# Tuning a minibinder against UPF0122 protein DBY25_05265

The target is UPF0122 protein DBY25_05265, from Eubacteriales.

Target sequence: MKGKDLNIALLFDFYGEMLTDKQKDVIDLYYNEDLSLAEIAEHEGISRQGVRDNIKRGESYLLELEEKLHFVENDRALRRMLSEVNELAGAIYTVNDKYVYDNRIKELSLQICKLVERYGEEEES

Starting binder sequence: SRREEIEARIEKLRELARQQIREELREARRMEGEERRRALRRVARAIAYYIRAIDELEEELEQ

This is the structural model for those sequences.
């Protein structure tokens, strides 16, 4: 088993800038680059124990941040809601395309879908 | 109830923290060098403030 927590990688995407430089480097190599502890130790010029310590402290801090702040939980809830809005806009587009034929309705439904898409792009930057 | 009131205050703090931290991190990412480091330190202090405030309220729930 990989022994890595996929939830930690997601927390790192949200909170990684709050880690120390060493913790950030080590966690990035471990979770995103998938290096072994030995490979990280060689790469970073520190002991394997130093690598383990940085991972443990970084992981603990990331988990504490999410436990208190709920950034990831809140983002997931918002993305679910926006997905539902996008589905409704698509349904409006389809009804109009089949039965109503109003260009204004077509444009408004497409604009809603674009707003949802644009929100997702902004959060990924 | 008192418990519900404290829980609502905790959630309000979380909402405020998320709004402030998200915006400040977005701004910090557009900066470079020493300016970026200063911005990230301000974010770290804000996080510490919110966590302490939440911890104090959570301790009230345990009493």
């Amino acid at each position: 088993m990989k022994g890595k927590d996929l939830n930690i990688a997601l927390l790192f995407d949200f909170y990684g800038e709050m880690l120390t430089d060493k913790q950030k480097d080590v966690i990035d190599l471990y979770y995103n680059e998938d290096l072994s502890l030995a490979e990280i130790a060689e790469h970073e010029g520190i002991s394997r124990q130093g690598v383990r310590d940085n991972i443990k402290r970084g992981e603990s801090y990331l988990l504490e941040l999410e436990e208190k702040l709920h950034f990831v939980e809140n983002d997931r809830a918002l993305r679910r809601m926006l997905s539902e809005v996008n589905e409704l806009a698509g349904a409006i587009y389809t009804v109009n395309d089949k039965y109503v034929y109003d260009n204004r309705i077509k444009e408004l439904s497409l604009q809603i879908c674009k707003l949802v898409e644009r929100y997702g792009e902004e959060e990924e930057s | 109830s008192r418990r519900e009131e404290i829980e609502a205050r905790i959630e309000k703090l979380r909402e405020l923290a998320r709004q402030q931290i998200r915006e400040e991190l977005r701004e910090a990412r557009r900066m470079e060098g020493e300016e970026r480091r200063r911005a990230l330190r301000r974010v770290a202090r804000a996080i510490a403030y919110y966590i302490r405030a939440i911890d104090e309220l959570e301790e009230e729930l345990e009493q």

All structures here are computer models, and every effect on binding is predicted from them rather than measured.

## Ala17Ile/Asp55Glu

What happens when Ala17Ile/Asp55Glu enlarges a side chain on each of the binder's two helices? The design ranks far worse than the start. Ala17, on helix 1, originally grazes target Leu69, while Asp55, on helix 2, forms a salt bridge with target Lys68. The variant has no reliable placement on the target. Since charge is preserved, added size is a plausible problem, but either substitution could be responsible.

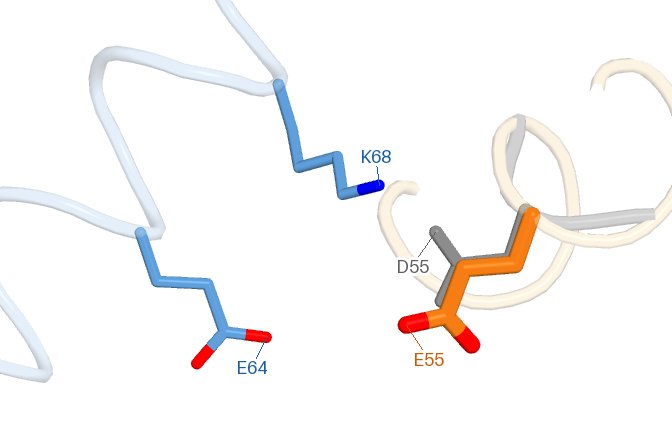
Asp55Glu is overlaid on the earlier pose, with the old side chain gray, the new one orange, and target Glu64 and Lys68 blue. Only one of the repeated predictions is pictured each time, with dashes for its possible hydrogen bonds; the discussion ignores those that don't recur across predictions.

## Leu40His/Ile54Glu

How does helix 2 respond to the more polar pair Leu40His/Ile54Glu? The change is computed to be strongly unfavorable. In the start, Leu40 only brushes target Glu17 and Met18, and Ile54 rests against target Lys68. A glutamate might seem a natural partner for that lysine, yet no convincing complex emerges. Lysine's long hydrocarbon stem may need a nonpolar neighbor here, although His40 could also contribute.

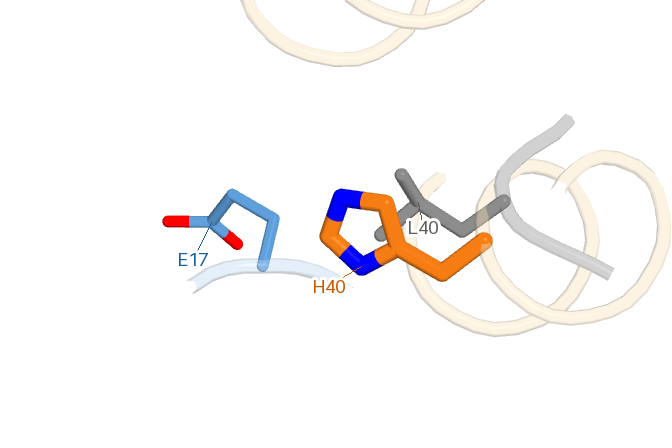
Leu40His is shown beside target Glu17.

## Ala17Val/Arg18Lys

Do two conservative substitutions on helix 1, Ala17Val/Arg18Lys, make a difference? Together they rank far worse. The binder's Arg18 hydrogen-bonds to the backbone of target Leu69 and lies against target Phe71 and Asn74. Lysine keeps the charge but lacks arginine's broad, flat tip, and valine adds a branch near target Leu69. The new binding geometry is too uncertain to show which matters.

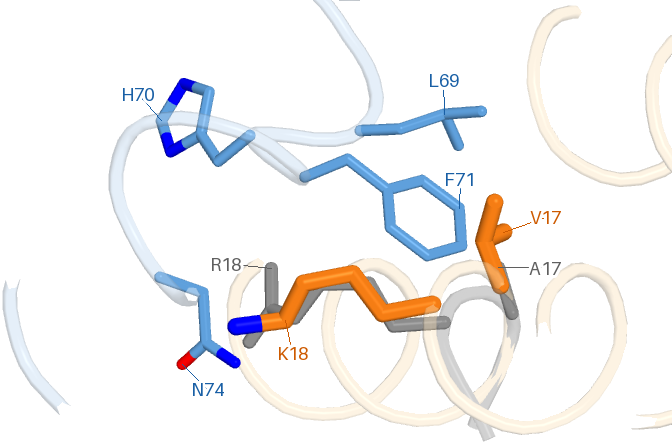
Ala17Val/Arg18Lys is laid onto the earlier pose, with target Leu69, His70, Phe71 and Asn74.

## Arg14His/Arg22Tyr

What if Arg14His/Arg22Tyr trades two helix 1 arginines for rings? This design ranks worse, and its position on the target is unresolved. Arg14 had reached a backbone hydrogen bond with target Lys68, while Arg22 touched target Phe71 and paired with target Glu123. Reduced reach and lost positive charge are both reasonable suspects.

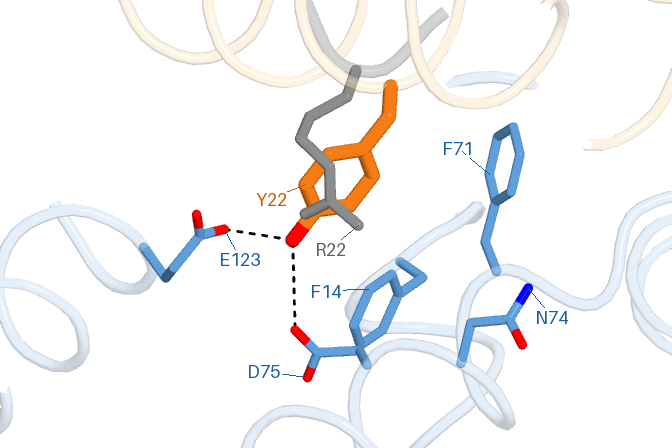
Arg22Tyr appears with target Phe14, Phe71, Asn74, Asp75 and Glu123.

## Ile21Val

How much does the single carbon removed by Ile21Val matter? Enough that the substitution is computed to be unfavorable. Ile21, on helix 1, sits against the ring of target Phe71. Valine probably covers that nonpolar surface less fully, though the variant gives no dependable structure in which to check.

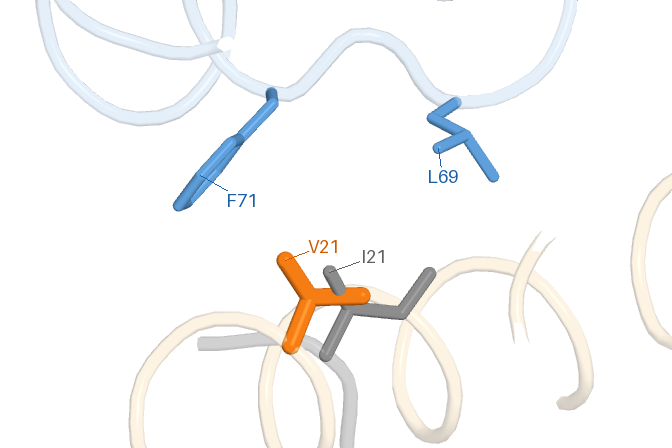
Ile21Val is drawn next to target Leu69 and Phe71.

## Glu58Ala

What comes of removing a charge near the end of helix 2 with Glu58Ala? The design ranks worse, so the start remains the running best. Glu58 joins binder Asp55 in forming salt bridges with target Lys68. Alanine can offer neither a charge nor a side-chain hydrogen bond, which may be why no well-defined complex is predicted.

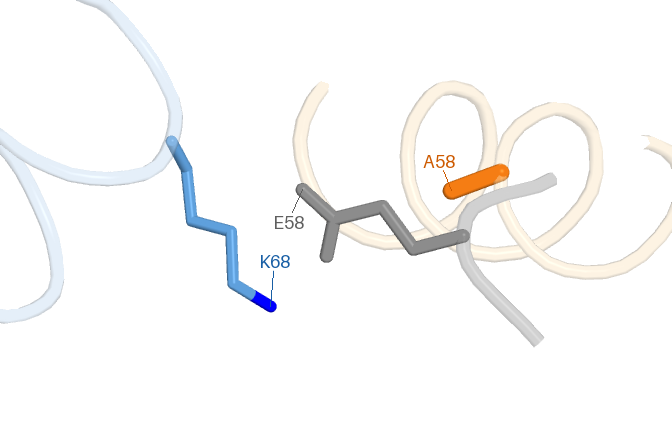
Glu58Ala is shown with target Lys68.

## Arg29Asn/Ile51Val

Where does Arg29Asn/Ile51Val, which shortens a side chain on each helix, leave the design? It ranks better and becomes the running best, carrying both substitutions forward. Ile51 lay against target Lys68, and Val51 meets both Lys68 and Leu69. Arg29 had skimmed target Asp13, Phe14 and Glu17, whereas Asn29 only grazes target Ser125.

Elsewhere, binder Arg22 gains a salt bridge with target Asp75, binder Leu25 meets target Phe14, and binder Ala44 meets target Glu17, which loses its bridge to binder Arg36. Such scattered changes suggest that the helices settle differently, but neither substitution can take the credit alone.

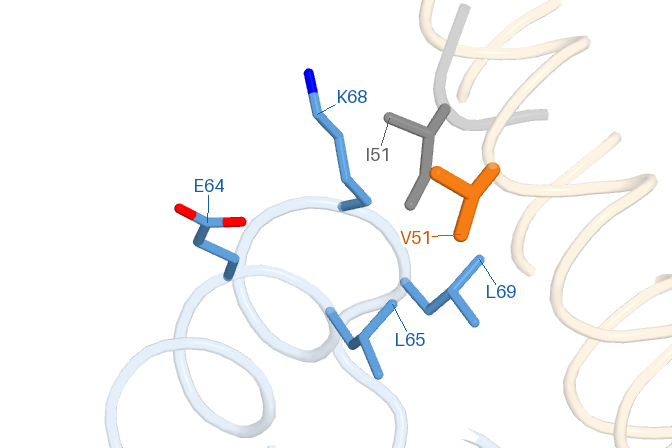
Ile51Val sits among target Glu64, Leu65, Lys68 and Leu69.

## Arg22Phe

With a target aromatic ring next door, how does Arg22Phe fare? It ranks far worse than the new running best. Phe22 does contact target Phe14 and Phe71, but it gives up the arginine's salt bridges with target Asp75 and Glu123. Binder Arg18 also loses its hydrogen bond to the target backbone. Ring contacts seem a poor trade for a positive charge at this acidic edge.

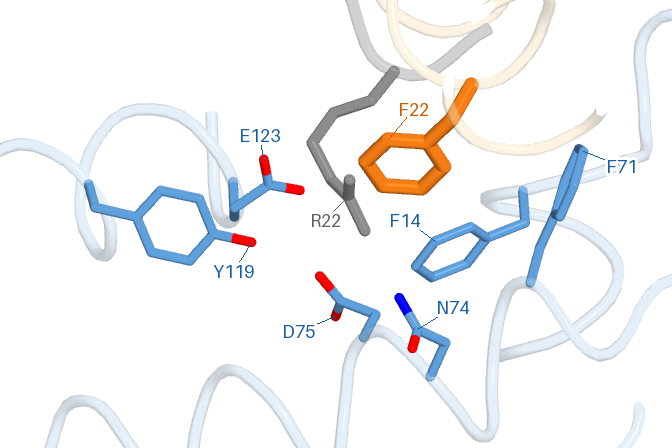
Arg22Phe is pictured with target Phe14, Phe71, Asn74, Asp75, Tyr119 and Glu123.

## Ile54Val

What does Ile54Val do, one helical turn beyond the binder's Val51? This trim is computed to be unfavorable. Ile54 presses against target Lys68, while valine scarcely reaches Lys68 or Leu69. Binder Asp55 picks up extra contact with the lysine, apparently too little to replace the nonpolar cover.

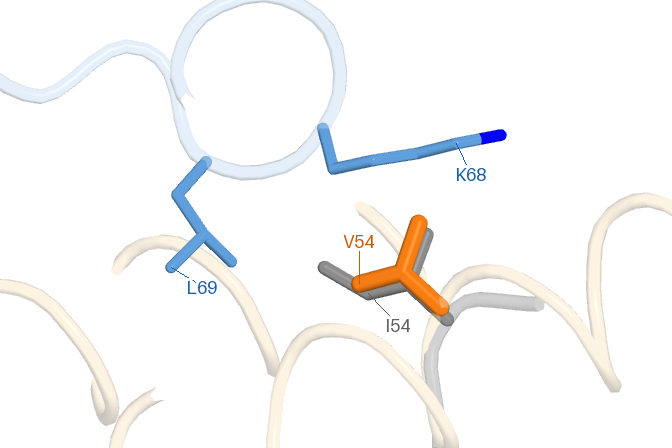
Ile54Val is shown alongside target Lys68 and Leu69.

## Ile47Val

And the same swap in the middle of helix 2, Ile47Val? The design ranks far worse. Ile47 nestles against target Tyr15 and Met18, but Val47 makes only glancing contact with target Met18, Tyr61 and Leu65. The bridge from binder Arg22 to target Asp75 disappears, as does the contact between binder Leu25 and target Phe14. Filling this hydrophobic patch probably helps seat both helices.

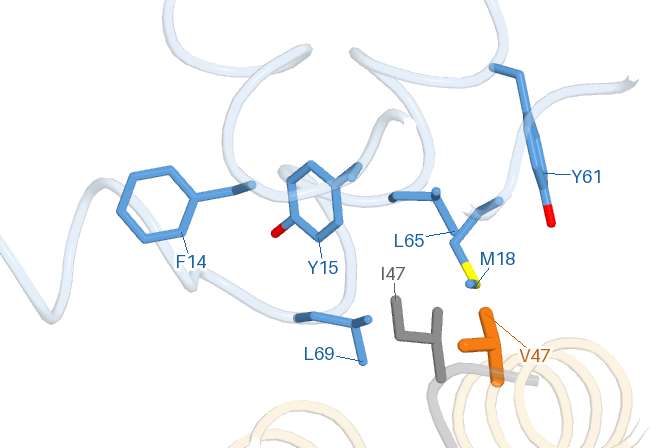
Ile47Val is surrounded by target Phe14, Tyr15, Met18, Tyr61, Leu65 and Leu69.

## Glu11Asp/Val43Ala

Does shortening two other binder side chains through Glu11Asp/Val43Ala have any effect? It is computed to be highly unfavorable, and the binder can no longer be placed with confidence. Neither original residue touches the target consistently in the running best, so the contacts do not explain this result.

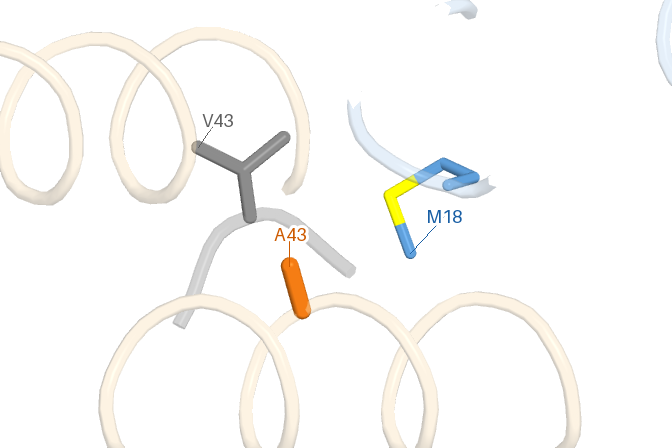
Val43Ala appears near target Met18.

## Ala44His

What follows when Ala44His replaces a methyl group on helix 2 with a ring-bearing side chain? The variant ranks far worse. Ala44 sits against target Glu17, whereas histidine contacts target Met18, and binder Leu40 loses its own contact with Glu17. The helix likely passes too close to the target here to take a larger residue without shifting.

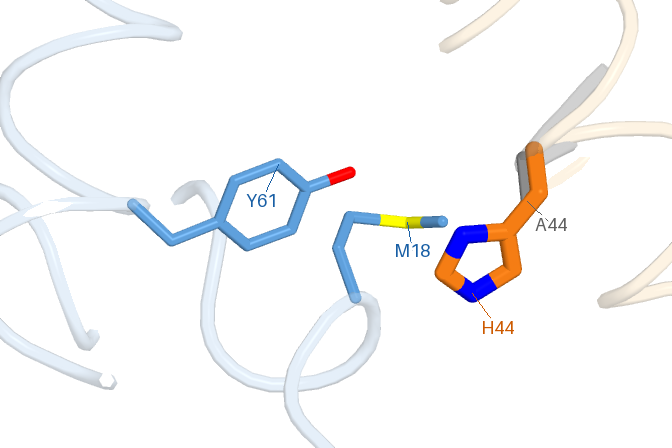
Ala44His is shown with target Met18 and Tyr61, with the old binder laid onto the new pose.

## Leu40Gly

What if Leu40Gly removes a helix 2 side chain altogether? The substitution is computed to be favorable, and Gly40 joins Asn29 and Val51 in the running best. Leucine had leaned on target Glu17. Glycine hardly touches it, but binder Val43 now does. Glycine usually costs helix stability, so the gain may come from letting this stretch fit more comfortably against the target.

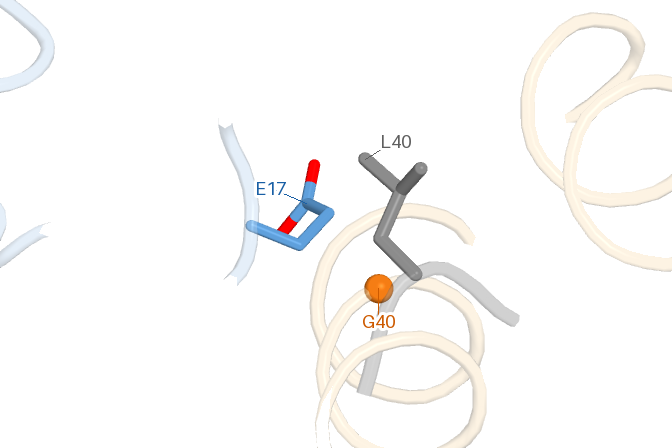
Leu40Gly is drawn beside target Glu17.

## Ala44Tyr/Ile47Trp

How does the middle of helix 2 take the large aromatics of Ala44Tyr/Ile47Trp? The pair ranks far worse and yields no trustworthy arrangement of the complex. Before, Ala44 fitted against target Glu17, and Ile47 against target Tyr15 and Met18. Crowding is a likely cause and agrees with Ala44His, though the tryptophan's share is unknown.

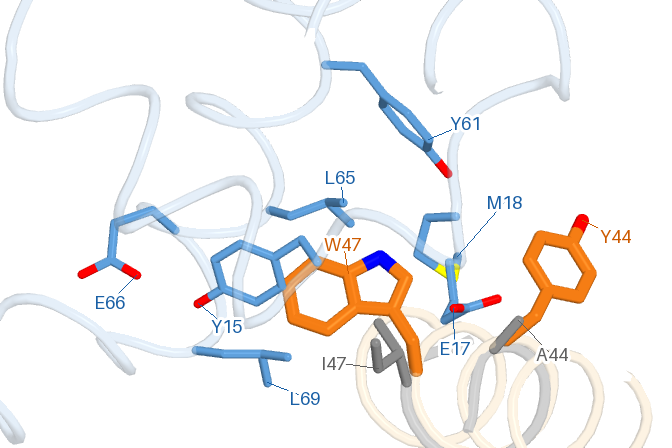
Ala44Tyr/Ile47Trp is overlaid on the earlier pose, with target Tyr15, Glu17, Met18, Tyr61, Leu65, Glu66 and Leu69.

## Arg14Tyr

What is the effect of Arg14Tyr on its own? It is computed to be strongly unfavorable. The binder's Arg14 hydrogen-bonds to the backbone of target Lys68 and lies along target Leu69 and His70. The tyrosine's contacts cannot be assigned reliably, but its rigid ring may be unable to aim a donor at that backbone as a flexible chain can.

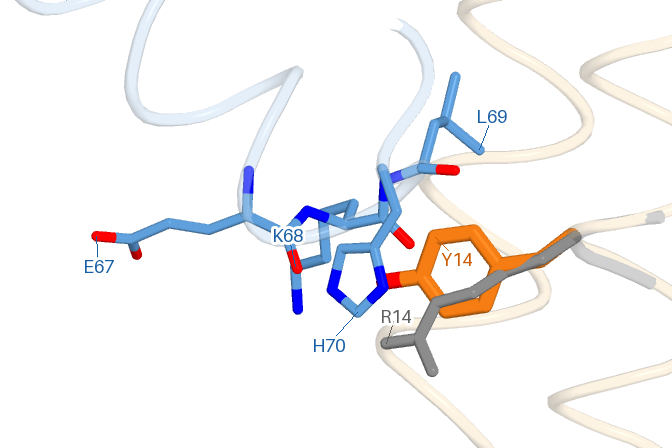
Arg14Tyr is superimposed on the earlier pose, beside target Glu67, Lys68, Leu69 and His70.

## Arg14Gln/Arg22Lys

How do the flexible replacements in Arg14Gln/Arg22Lys compare with the arginines? The design ranks about the same, and the running best stays unchanged. Gln14 keeps the hydrogen bond to the backbone of target Lys68, and Lys22 keeps the salt bridge with target Glu123. Some packing is lost at binder positions 14 and 54. Preserving the two polar links seems to matter more than having arginine supply them.

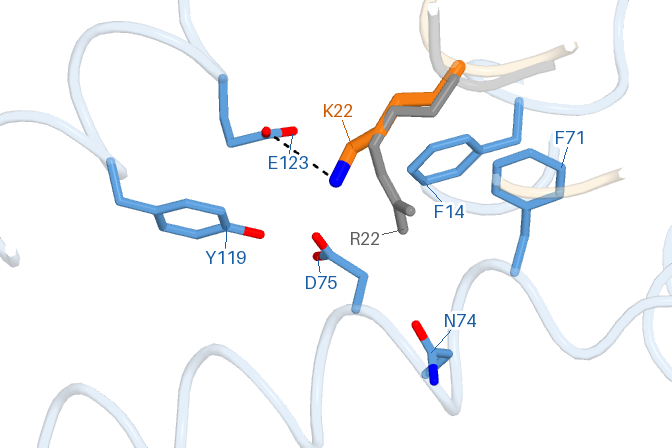
Arg22Lys appears with target Phe14, Phe71, Asn74, Asp75, Tyr119 and Glu123.

## Ala17Leu/Ile54Glu

What happens when Ala17Leu/Ile54Glu adds bulk to helix 1 and charge to helix 2? It ranks far worse, with no clear binding mode. Ala17 had lightly touched target Leu69 and Phe71, and Ile54 had covered target Lys68. This echoes the earlier designs that enlarged position 17 or charged position 54, but neither change has been tested alone.

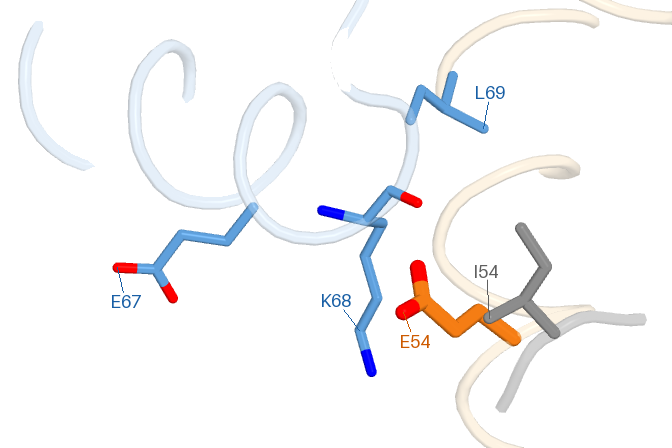
Ile54Glu is laid onto the earlier pose, near target Glu67, Lys68 and Leu69.

## Glu11Asp/Ala44Phe

Where does the combination Glu11Asp/Ala44Phe land? It is computed to be highly unfavorable and leaves the binder's placement uncertain. Glu11 has no lasting target contact, while Ala44 lies against target Glu17. A ring at position 44 is the natural suspect, given Ala44His. Still, Asp11 also appeared in another design that ranks far worse, so it cannot be assumed harmless.

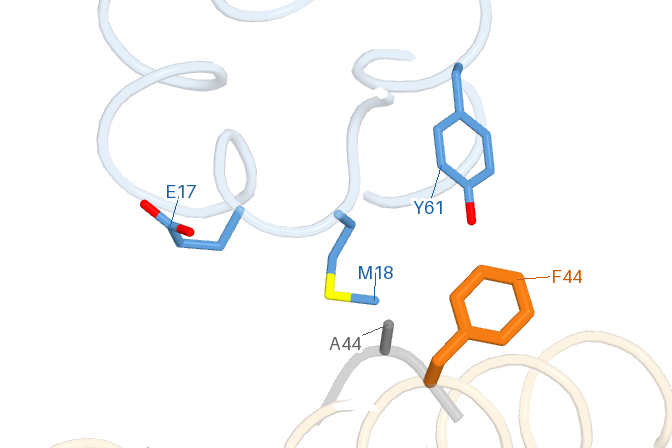
Ala44Phe is pictured with target Glu17, Met18 and Tyr61.

## Arg18Phe/Glu58Gln

What results when Arg18Phe/Glu58Gln makes two charged binder residues neutral? The design ranks better and becomes the running best. Phe18 gives up the hydrogen bond to the backbone of target Leu69, but keeps contact with target Phe71 and Asn74 and adds Phe14, Asp75 and Leu78. Binder Ala17 also settles against target Phe71.

On helix 2, Gln58 replaces the salt bridge to target Lys68 with a hydrogen bond, something alanine could not offer. The ring's fit in a largely hydrophobic patch plausibly drives the gain, although the two substitutions are not separated.

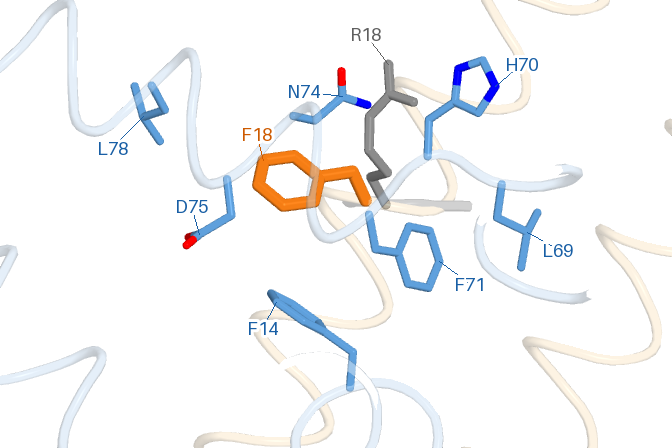
Arg18Phe is shown among target Phe14, Leu69, His70, Phe71, Asn74, Asp75 and Leu78.

## Arg18Phe/Arg29Asn/Leu40Gly/Ile51Val/Glu58Gln together

The best design overall carries these five substitutions. It ranks far better than the start, and its interface is predicted with confidence.

Final binder sequence: SRREEIEARIEKLRELAFQQIREELREANRMEGEERRRAGRRVARAIAYYVRAIDELQEELEQ

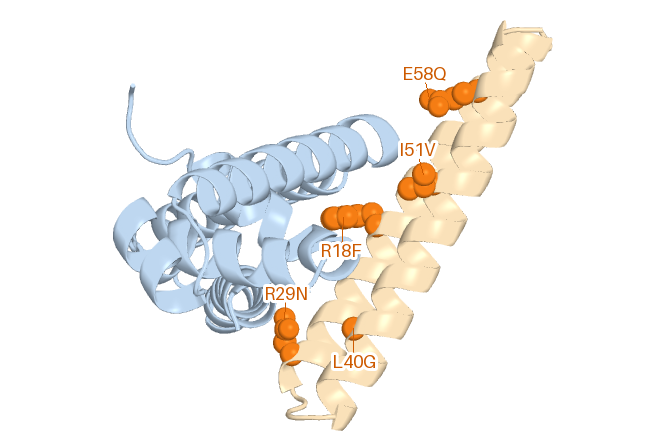
The whole final complex shows the target in pale blue and the binder in pale orange, with side chains that differ from the start as orange spheres.

## What this target wants from a binder

The predictions favor a closely fitted nonpolar center. On binder helix 1, that means Phe18 and Ile21 against target Phe71, with Leu25 on target Phe14. On helix 2, it means Ile47 against target Tyr15 and Met18, and Val51 and Ile54 along target Lys68.

Around that center, they favor specific polar partners: a flexible hydrogen-bond donor at binder position 14 for the backbone of target Lys68, and a positive charge at 22, alongside binder Arg26, for target Glu123. Binder Asp55 and a hydrogen-bond acceptor at 58 engage the tip of target Lys68. Near target Glu17, small binder residues are preferred, with glycine at 40 and alanine at 44.

The modelled results argue against trimming binder Ile21, Ile47 or Ile54 to valine, placing rings at 14, 22 or 44, or stripping the polar group from 58. Larger residues at 17 and glutamate at 54 also look best avoided, though that evidence comes only from paired substitutions.